Target, a PcfJ domain-containing protein from Hyphomicrobiales (possibly a single domain of it): MAGAALTDWSWSPSKGAATRDAYVIMQLRTAEDLVAESRAMHHCVASYADKCIAGHASIWSLRYRHAGKTQRLLTIELNPRHRAVQIRGFANRVAHADERKVLERWAKARGIELPQT

Starting design, a 74-residue minibinder: SEIASIAKFLDEVSERVNESKGNLTSEEIKTLLANVNQRKSEFRKLVAKGKLSPELAELFFEQFEFRKKLLRQQ

A model of the two together, with the target as the first chain:
């Protein structure tokens, strides 16, 4: 199955004893996960369930945690070769530059190929 | 599948609006709204045939309404 060998990832841009924020990239593994992401982000990733069951895709959510709150930023589709074939923000917006840098850290750490842009 | 085609269409509507940066003409908005309404009608038929769970159907109806609101705000 696509994404089966990858674990969730996190990274904190803050230093010090009290880490106050973190980026988390977690796999969406259930139909309920996909529906929640689609509802919050207003993109139609929930229709990808068949692809995920067939092992042709895995769907990941980039979230930012700060001050006890979690914000969804991007939804990422990986293919079985760990290439990111789609990256979408709220209402299908493109990734912001700062979000891209976080994805680049993740991609380096996990052997993921990001699309050129 | 018919559901995947509708999902792709809904995503494309949002992408078109994002790419336009507020520069859609009144005619383009009217055409997109008509297309959204037509696809919603097709989707209702799929729901009536029992093709989707109630939860997924409600999600898609929400997505149709979001696109209509997005277009009307242009």
């Amino acid at each position: 199955m696509a994404g089966a060998a990858l674990t969730d990832w996190s990274w904190s841009p803050s230093k010090g004893a009290a880490t106050r924020d973190a980026y988390v990239i977690m796999q969406l593994r259930t139909a309920e996960d996909l529906v929640a992401e689609s509802r919050a982000m207003h993109h139609c990733v929930a229709s990808y369930a068949d692809k995920c069951i067939a092992g042709h895709a895995s769907i990941w959510s980039l979230r930012y945690r700060h001050a006890g709150k979690t914000q969804r930023l991007l939804t990422i589709e990986l293919n079985p070769r760990h290439r990111a074939v789609q990256i979408r923000g709220f209402a299908n917006r493109v990734a912001h530059a700062d979000e891209r840098k976080v994805l680049e850290r993740w991609a380096k750490a996990r052997g993921i190929e990001l699309p050129q842009t | 599948s018919e559901i995947a085609s509708i999902a792709k269409f809904l995503d494309e509507v949002s992408e078109r609006v994002n790419e336009s940066k507020g520069n859609l003409t009144s005619e383009e908005i009217k055409t997109l709204l008509a297309n959204v309404n037509q696809r919603k009608s097709e989707f209702r038929k799929l729901v009536a045939k029992g093709k989707l769970s109630p939860e997924l159907a409600e999600l898609f109806f929400e997505q149709f309404e979001f696109r209509k609101k997005l277009l009307r705000q242009q």

The site comprises target helix residues Val35, Ser38, Arg39, Cys44, Ala46, Ser47, Tyr48 and Lys51, strand residue Arg88, and loop residues His42, His43 and Phe90 to Arg93. The binder meets it with helices 1 and 3. Every structure and binding effect described here is a computed prediction, and none has been measured.

On binder helix 1, Ala7 and Leu10 rest against target Cys44, Asp11 forms a salt bridge with target Arg88, and Ser14, Glu15 and Asn18 meet the target's Ala91–Asn92 loop. On binder helix 3, Glu62 pairs with target Arg39, while Gln63, Phe66 and Arg67 gather around target His42. This design is the initial baseline. All substitutions are in the binder, and each candidate is built on and compared with the current baseline.

The first candidate combines p.Leu59Tyr, p.Phe60Trp and p.Phe66Ser, and predicted affinity falls sharply. In the baseline, Leu59 lies against target Val35, Ser38 and Arg39, Phe60 grazes target Cys44 and Ser47, and Phe66 covers target His42, Phe90 and Ala91. The variant cannot be placed reliably, so its contacts are unknown. Crowding by the larger rings and loss of the Phe66 ring are both plausible causes.

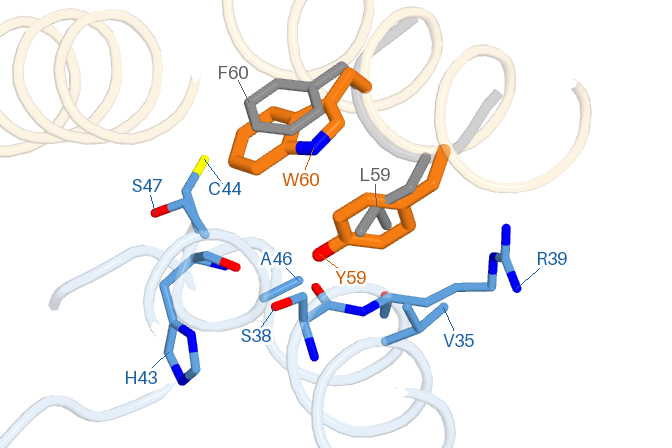
Substitutions p.Leu59Tyr and p.Phe60Trp, overlaid on the baseline pose near target Val35, Arg39, Cys44 and Ser47, with old side chains gray, new ones orange and target residues blue. In every panel, a dashed line is a polar contact in that particular model; the text counts only contacts that most of the models share.

With p.Ala7Gly, computed binding goes up markedly. Alanine sits directly against target Cys44, whereas glycine only brushes Cys44 and Ser47. Glycine usually costs helix stability, so the gain suggests a tight spot where even a methyl group hinders the approach of helix 1. This candidate becomes the baseline.

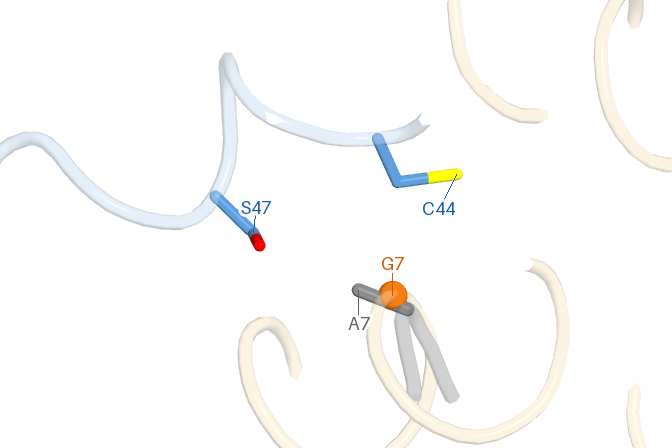
Substitution p.Ala7Gly beside target Cys44 and Ser47.

The substitution p.Lys8Gln leaves predicted affinity essentially unchanged. Neither side chain keeps up a contact with the target, which probably explains why the charge is dispensable. Binder Glu55 loses its contact with target Val35 at no evident cost. Lys8 stays.

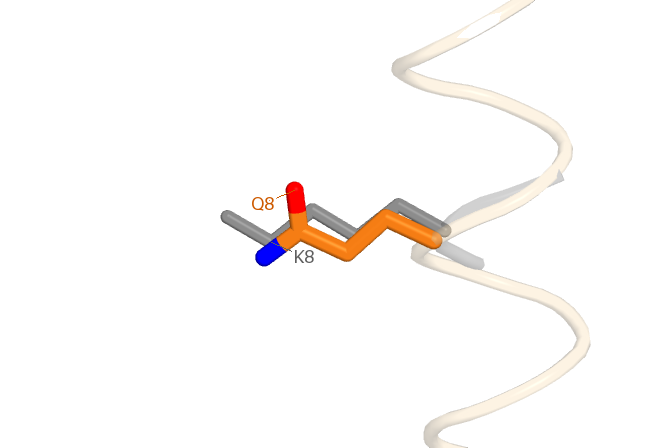
Substitution p.Lys8Gln, with no target residue near enough to be drawn.

For p.Leu59Lys, computed binding goes down steeply. Leucine's contacts with target Val35, Ser38 and Arg39 give way to an uncertain binding mode. A positive charge may be unwelcome between nonpolar Val35 and positively charged Arg39.

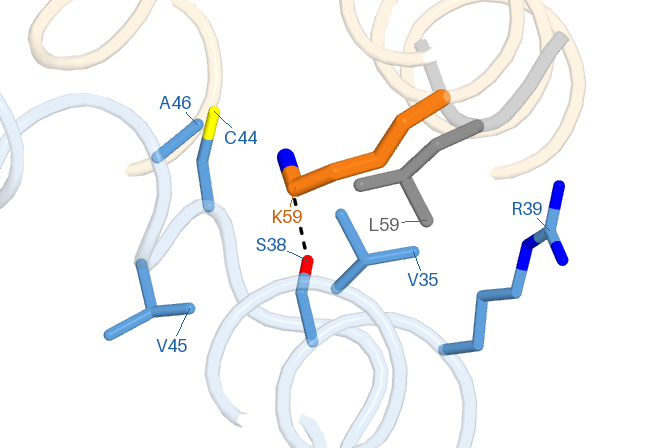
Substitution p.Leu59Lys near target Val35, Ser38 and Arg39.

Combining p.Leu10Ala, p.Glu55Tyr and p.Leu59Pro makes predicted affinity fall a long way. Leu10 normally meets target Cys44, and Glu55 and Leu59 both touch target Val35, but the variant yields no dependable complex. Proline could distort helix 3 and alanine could leave a gap at Cys44, though these effects cannot be separated.

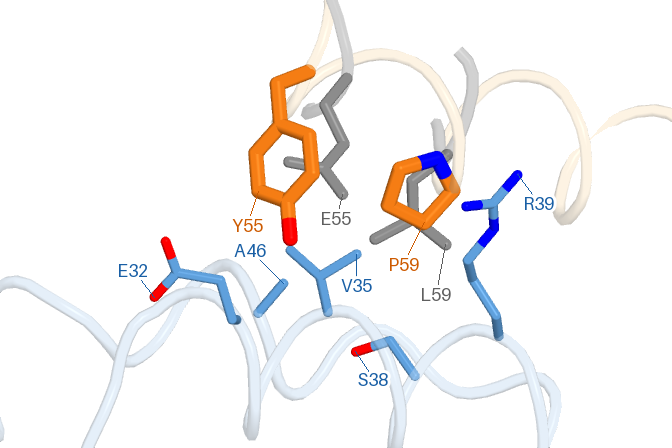
Substitutions p.Leu59Pro and p.Glu55Tyr near target Glu32, Val35 and Arg39.

The next candidate carries p.Glu55Lys, p.Leu59Ala and p.Arg67Tyr, and computed binding goes down heavily. Lys55 scarcely reaches target Val35, Ala59 keeps only the contact with target Arg39, and Tyr67 preserves the hydrogen bond to the target's His42 backbone. Binder Asp11 loses its packing against target Asn92, but other contacts appear, including a salt bridge from binder Glu58 to Arg39. These mixed changes neither explain so large a drop nor single out a substitution.

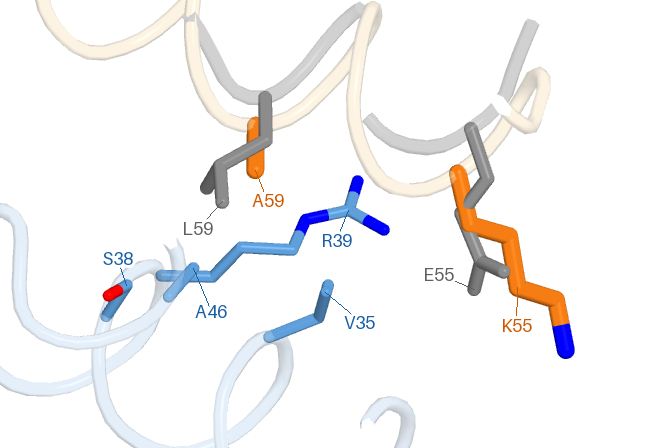
Substitutions p.Leu59Ala and p.Glu55Lys near target Val35, Ser38, Arg39 and Ala46.

When p.Leu10Tyr, p.Asn18Arg and p.Glu55Asp are made together, predicted affinity falls sharply. In the baseline, Leu10 and Glu55 touch target Cys44 and Val35 respectively, and Asn18 hydrogen-bonds to the target backbone at Ala91 and Asn92. The variant's position is too uncertain to show what replaces these contacts. A long arginine might suit that loop poorly, but the other substitutions could equally be responsible.

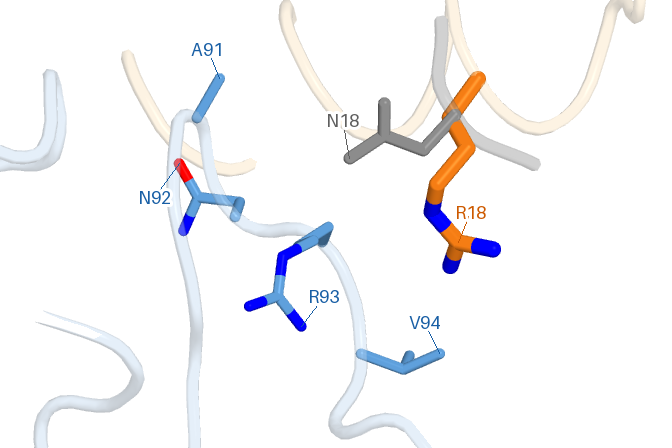
Substitution p.Asn18Arg beside target Ala91, Asn92 and Arg93.

With p.Ser14Thr, computed binding holds about level. Threonine keeps serine's contact with target Asn92 and adds a hydrogen bond to it. Meanwhile, binder Asp11 loses its own bond to Asn92, and binder Gln63 loses its packing against target His42. The gain and losses may cancel, and the baseline stands.

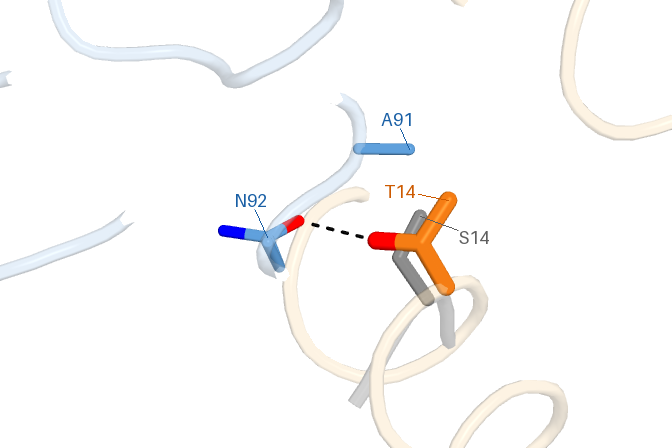
Substitution p.Ser14Thr beside target Ala91 and Asn92.

Predicted affinity also stays much the same with p.Ile3Val. Both branched side chains only skim target Ser47, so shortening this one seems to matter little. Ile3 is retained.

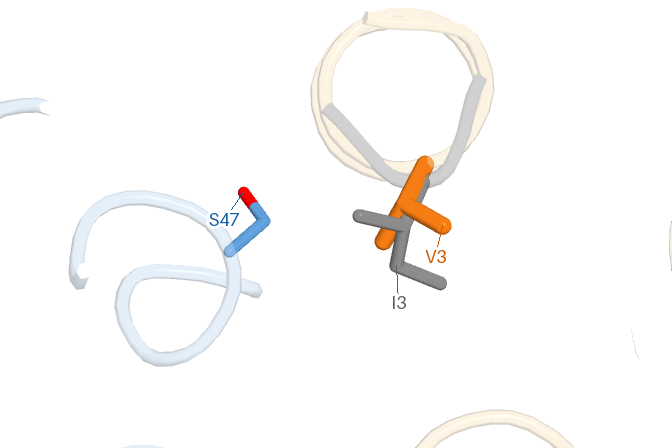
Substitution p.Ile3Val near target Ser47.

With p.Ala4Met, predicted affinity rises substantially. Alanine hardly reaches target Ser47, while methionine lies against both Ser47 and Tyr48. Its long, flexible, nonpolar side chain probably covers surface that alanine leaves open. Binder Leu56 also gains contact with target Ala46, although the Asn18 bond to the target's Asn92 backbone and the Glu55 contact with target Val35 disappear. The baseline now carries Met4 and Gly7.

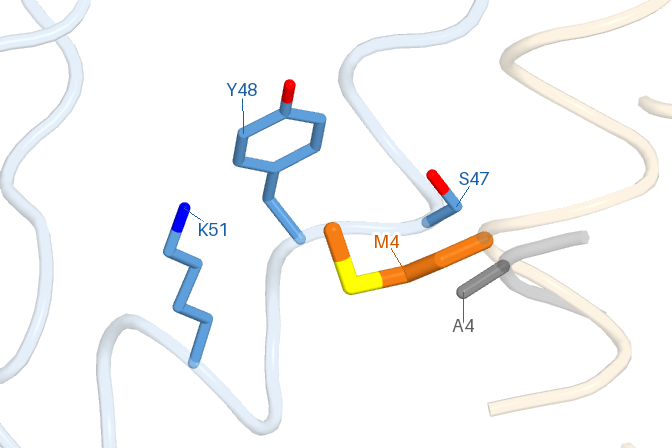
Substitution p.Ala4Met beside target Ser47, Tyr48 and Lys51.

For p.Leu59Lys, p.Glu62Asp and p.Phe66Tyr together, computed binding goes down by a wide margin. No trustworthy arrangement emerges to replace the Leu59 contacts, the Glu62 salt bridge to target Arg39, or the fit of Phe66 against target His42, Phe90 and Ala91. Lys59 is already very costly alone, so this says little about the shorter acid or the added hydroxyl.

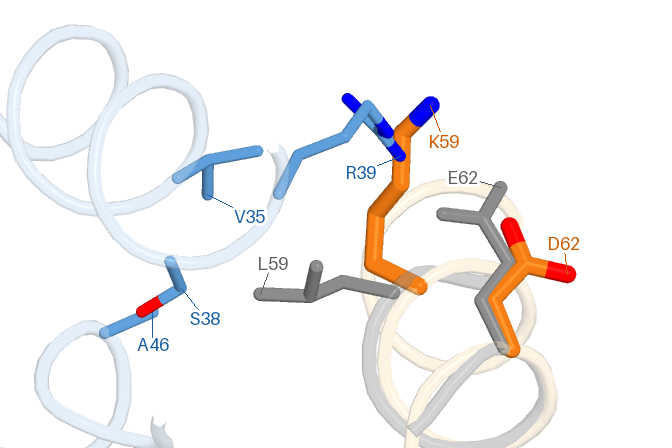
Substitutions p.Leu59Lys and p.Glu62Asp, overlaid on the baseline pose near target Val35, Ser38 and Arg39.

On its own, p.Leu10Tyr makes predicted affinity fall steeply. Tyrosine still meets target Cys44, but binder Phe60 loses its contact there, while binder Glu55 regains target Val35. The bulky ring may disturb how the two helices close around the cysteine. It could also account for the drop in the earlier combination containing Tyr10.

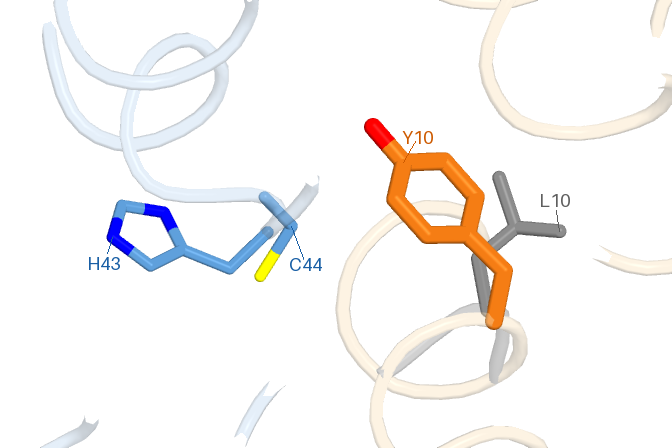
Substitution p.Leu10Tyr beside target His43 and Cys44.

With p.Leu10Asn, computed binding goes down, though less severely. Asparagine makes only glancing contact with target Cys44, and binder Leu56 leaves target Ala46. A restored bond from binder Asn18 to the target's Asn92 backbone does not compensate. Together with the tyrosine result, this suggests that position 10 needs both leucine's size and its nonpolar character.

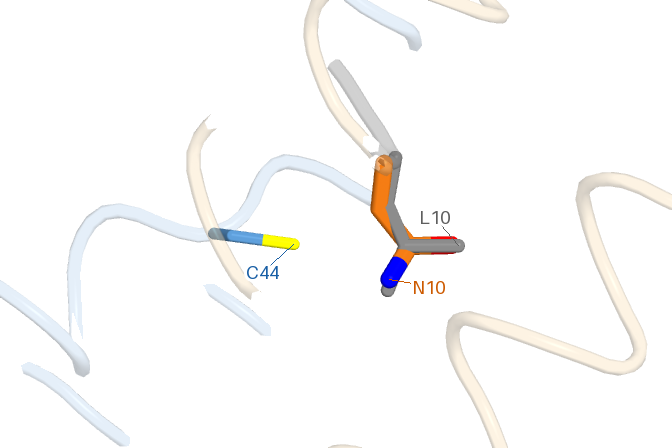
Substitution p.Leu10Asn beside target Cys44.

Predicted affinity falls sharply with p.Gly7Met. Where glycine just brushes target Cys44, methionine presses against Cys44 and Ser47. Binder Ile3 and Met4 both lose Ser47 and Leu56 loses target Ala46, although binder Phe60 and Asn18 gain contacts. The added bulk appears to displace the start of helix 1, consistent with glycine's advantage over alanine.

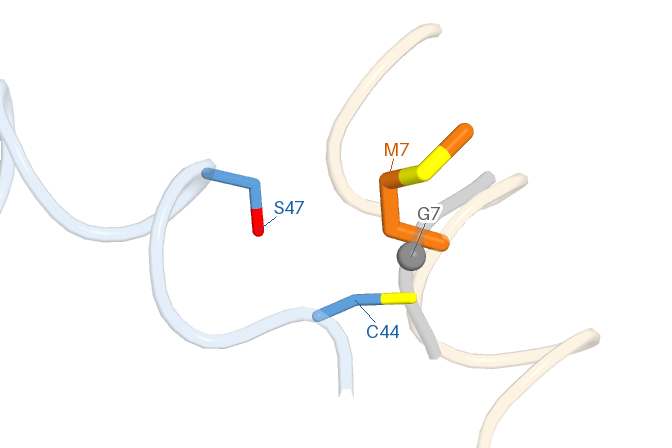
Substitution p.Gly7Met beside target Cys44 and Ser47.

For the combination of p.Ser14Thr, p.Leu59Ala and p.Leu70Val, computed binding goes up. Thr14 adds a hydrogen bond to target Asn92, Ala59 gives up target Val35 and Ser38 but keeps Arg39, and position 70 has no lasting target contact before or after. Binder Phe60 gains target Ala46, while binder Gln63 and Arg67 gain hydrogen bonds to target His42 and Asn92 respectively. Helix 3 may be settling more snugly, but no single substitution can be credited: Thr14 alone is neutral on an earlier baseline, and Ala59 also occurs in a much poorer combination. All three enter the baseline.

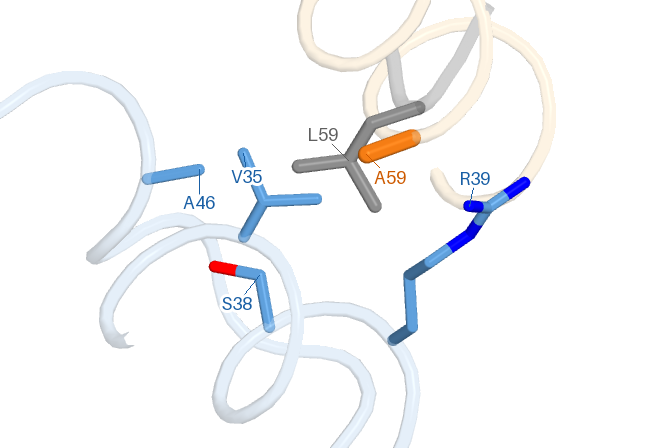
Substitution p.Leu59Ala near target Val35, Ser38, Arg39 and Ala46.

With p.Phe66Asn, computed binding goes down sharply. The phenyl ring covers target His42, Phe90 and Ala91, whereas asparagine makes only faint contact with His42. Binder Thr14 shifts from target Asn92 to Ala91, and binder Gln63 loses its hydrogen bond to His42. The ring probably both buries this partly aromatic patch and steadies the neighbouring polar contacts. Phe66 stays.

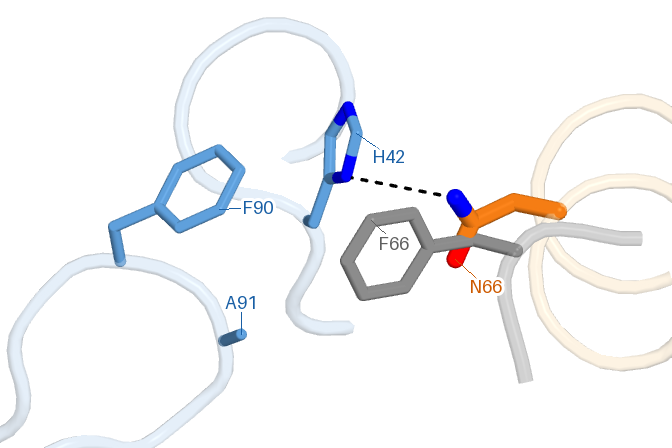
Substitution p.Phe66Asn beside target His42, Phe90 and Ala91.

The best design overall carries p.Ala4Met, p.Ala7Gly, p.Ser14Thr, p.Leu59Ala and p.Leu70Val. Its predicted affinity is far above that of the start, and its interface is modelled with confidence.

Final design: SEIMSIGKFLDEVTERVNESKGNLTSEEIKTLLANVNQRKSEFRKLVAKGKLSPELAEAFFEQFEFRKKVLRQQ

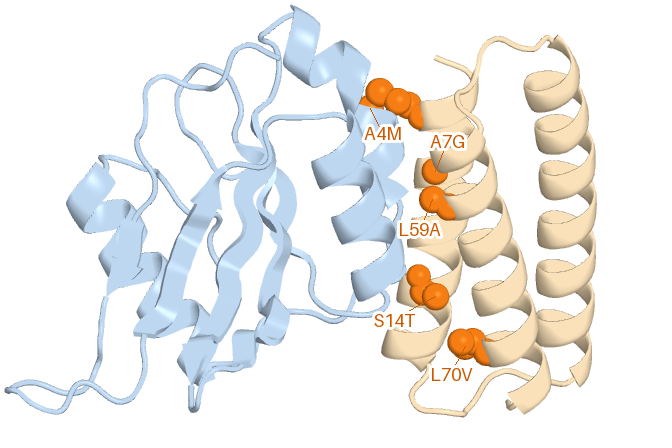
The whole final complex, with the target pale blue, the binder pale orange, and side chains that differ from the start shown as orange spheres.

For this target, the predictions favor a close fit around Cys44, with glycine at binder position 7 and leucine at 10. They also favor a long nonpolar side chain such as methionine at binder position 4, reaching target Ser47, Tyr48 and Lys51, and phenylalanine at 66, over target His42, Phe90 and Ala91. Binder position 59 accepts leucine or, in the right combination, alanine, while positions 3, 8 and 14 tolerate the modest changes tried.

The favored model also has a polar network, most of it not tested residue by residue. Binder Asp11 and Glu15 pair with target Arg88, and binder Glu58 and Glu62 with target Arg39. Binder Asp11, Thr14, Asn18, Gln63 and Arg67 supply hydrogen bonds to the target around Ser38, His42, Cys44, Ala91 and Asn92.

The predictions argue against bulk at binder position 7, tyrosine or asparagine at 10, lysine at 59, and a small polar residue at 66. Tyrosine and proline at 59 also merit caution, though both appear only alongside other substitutions.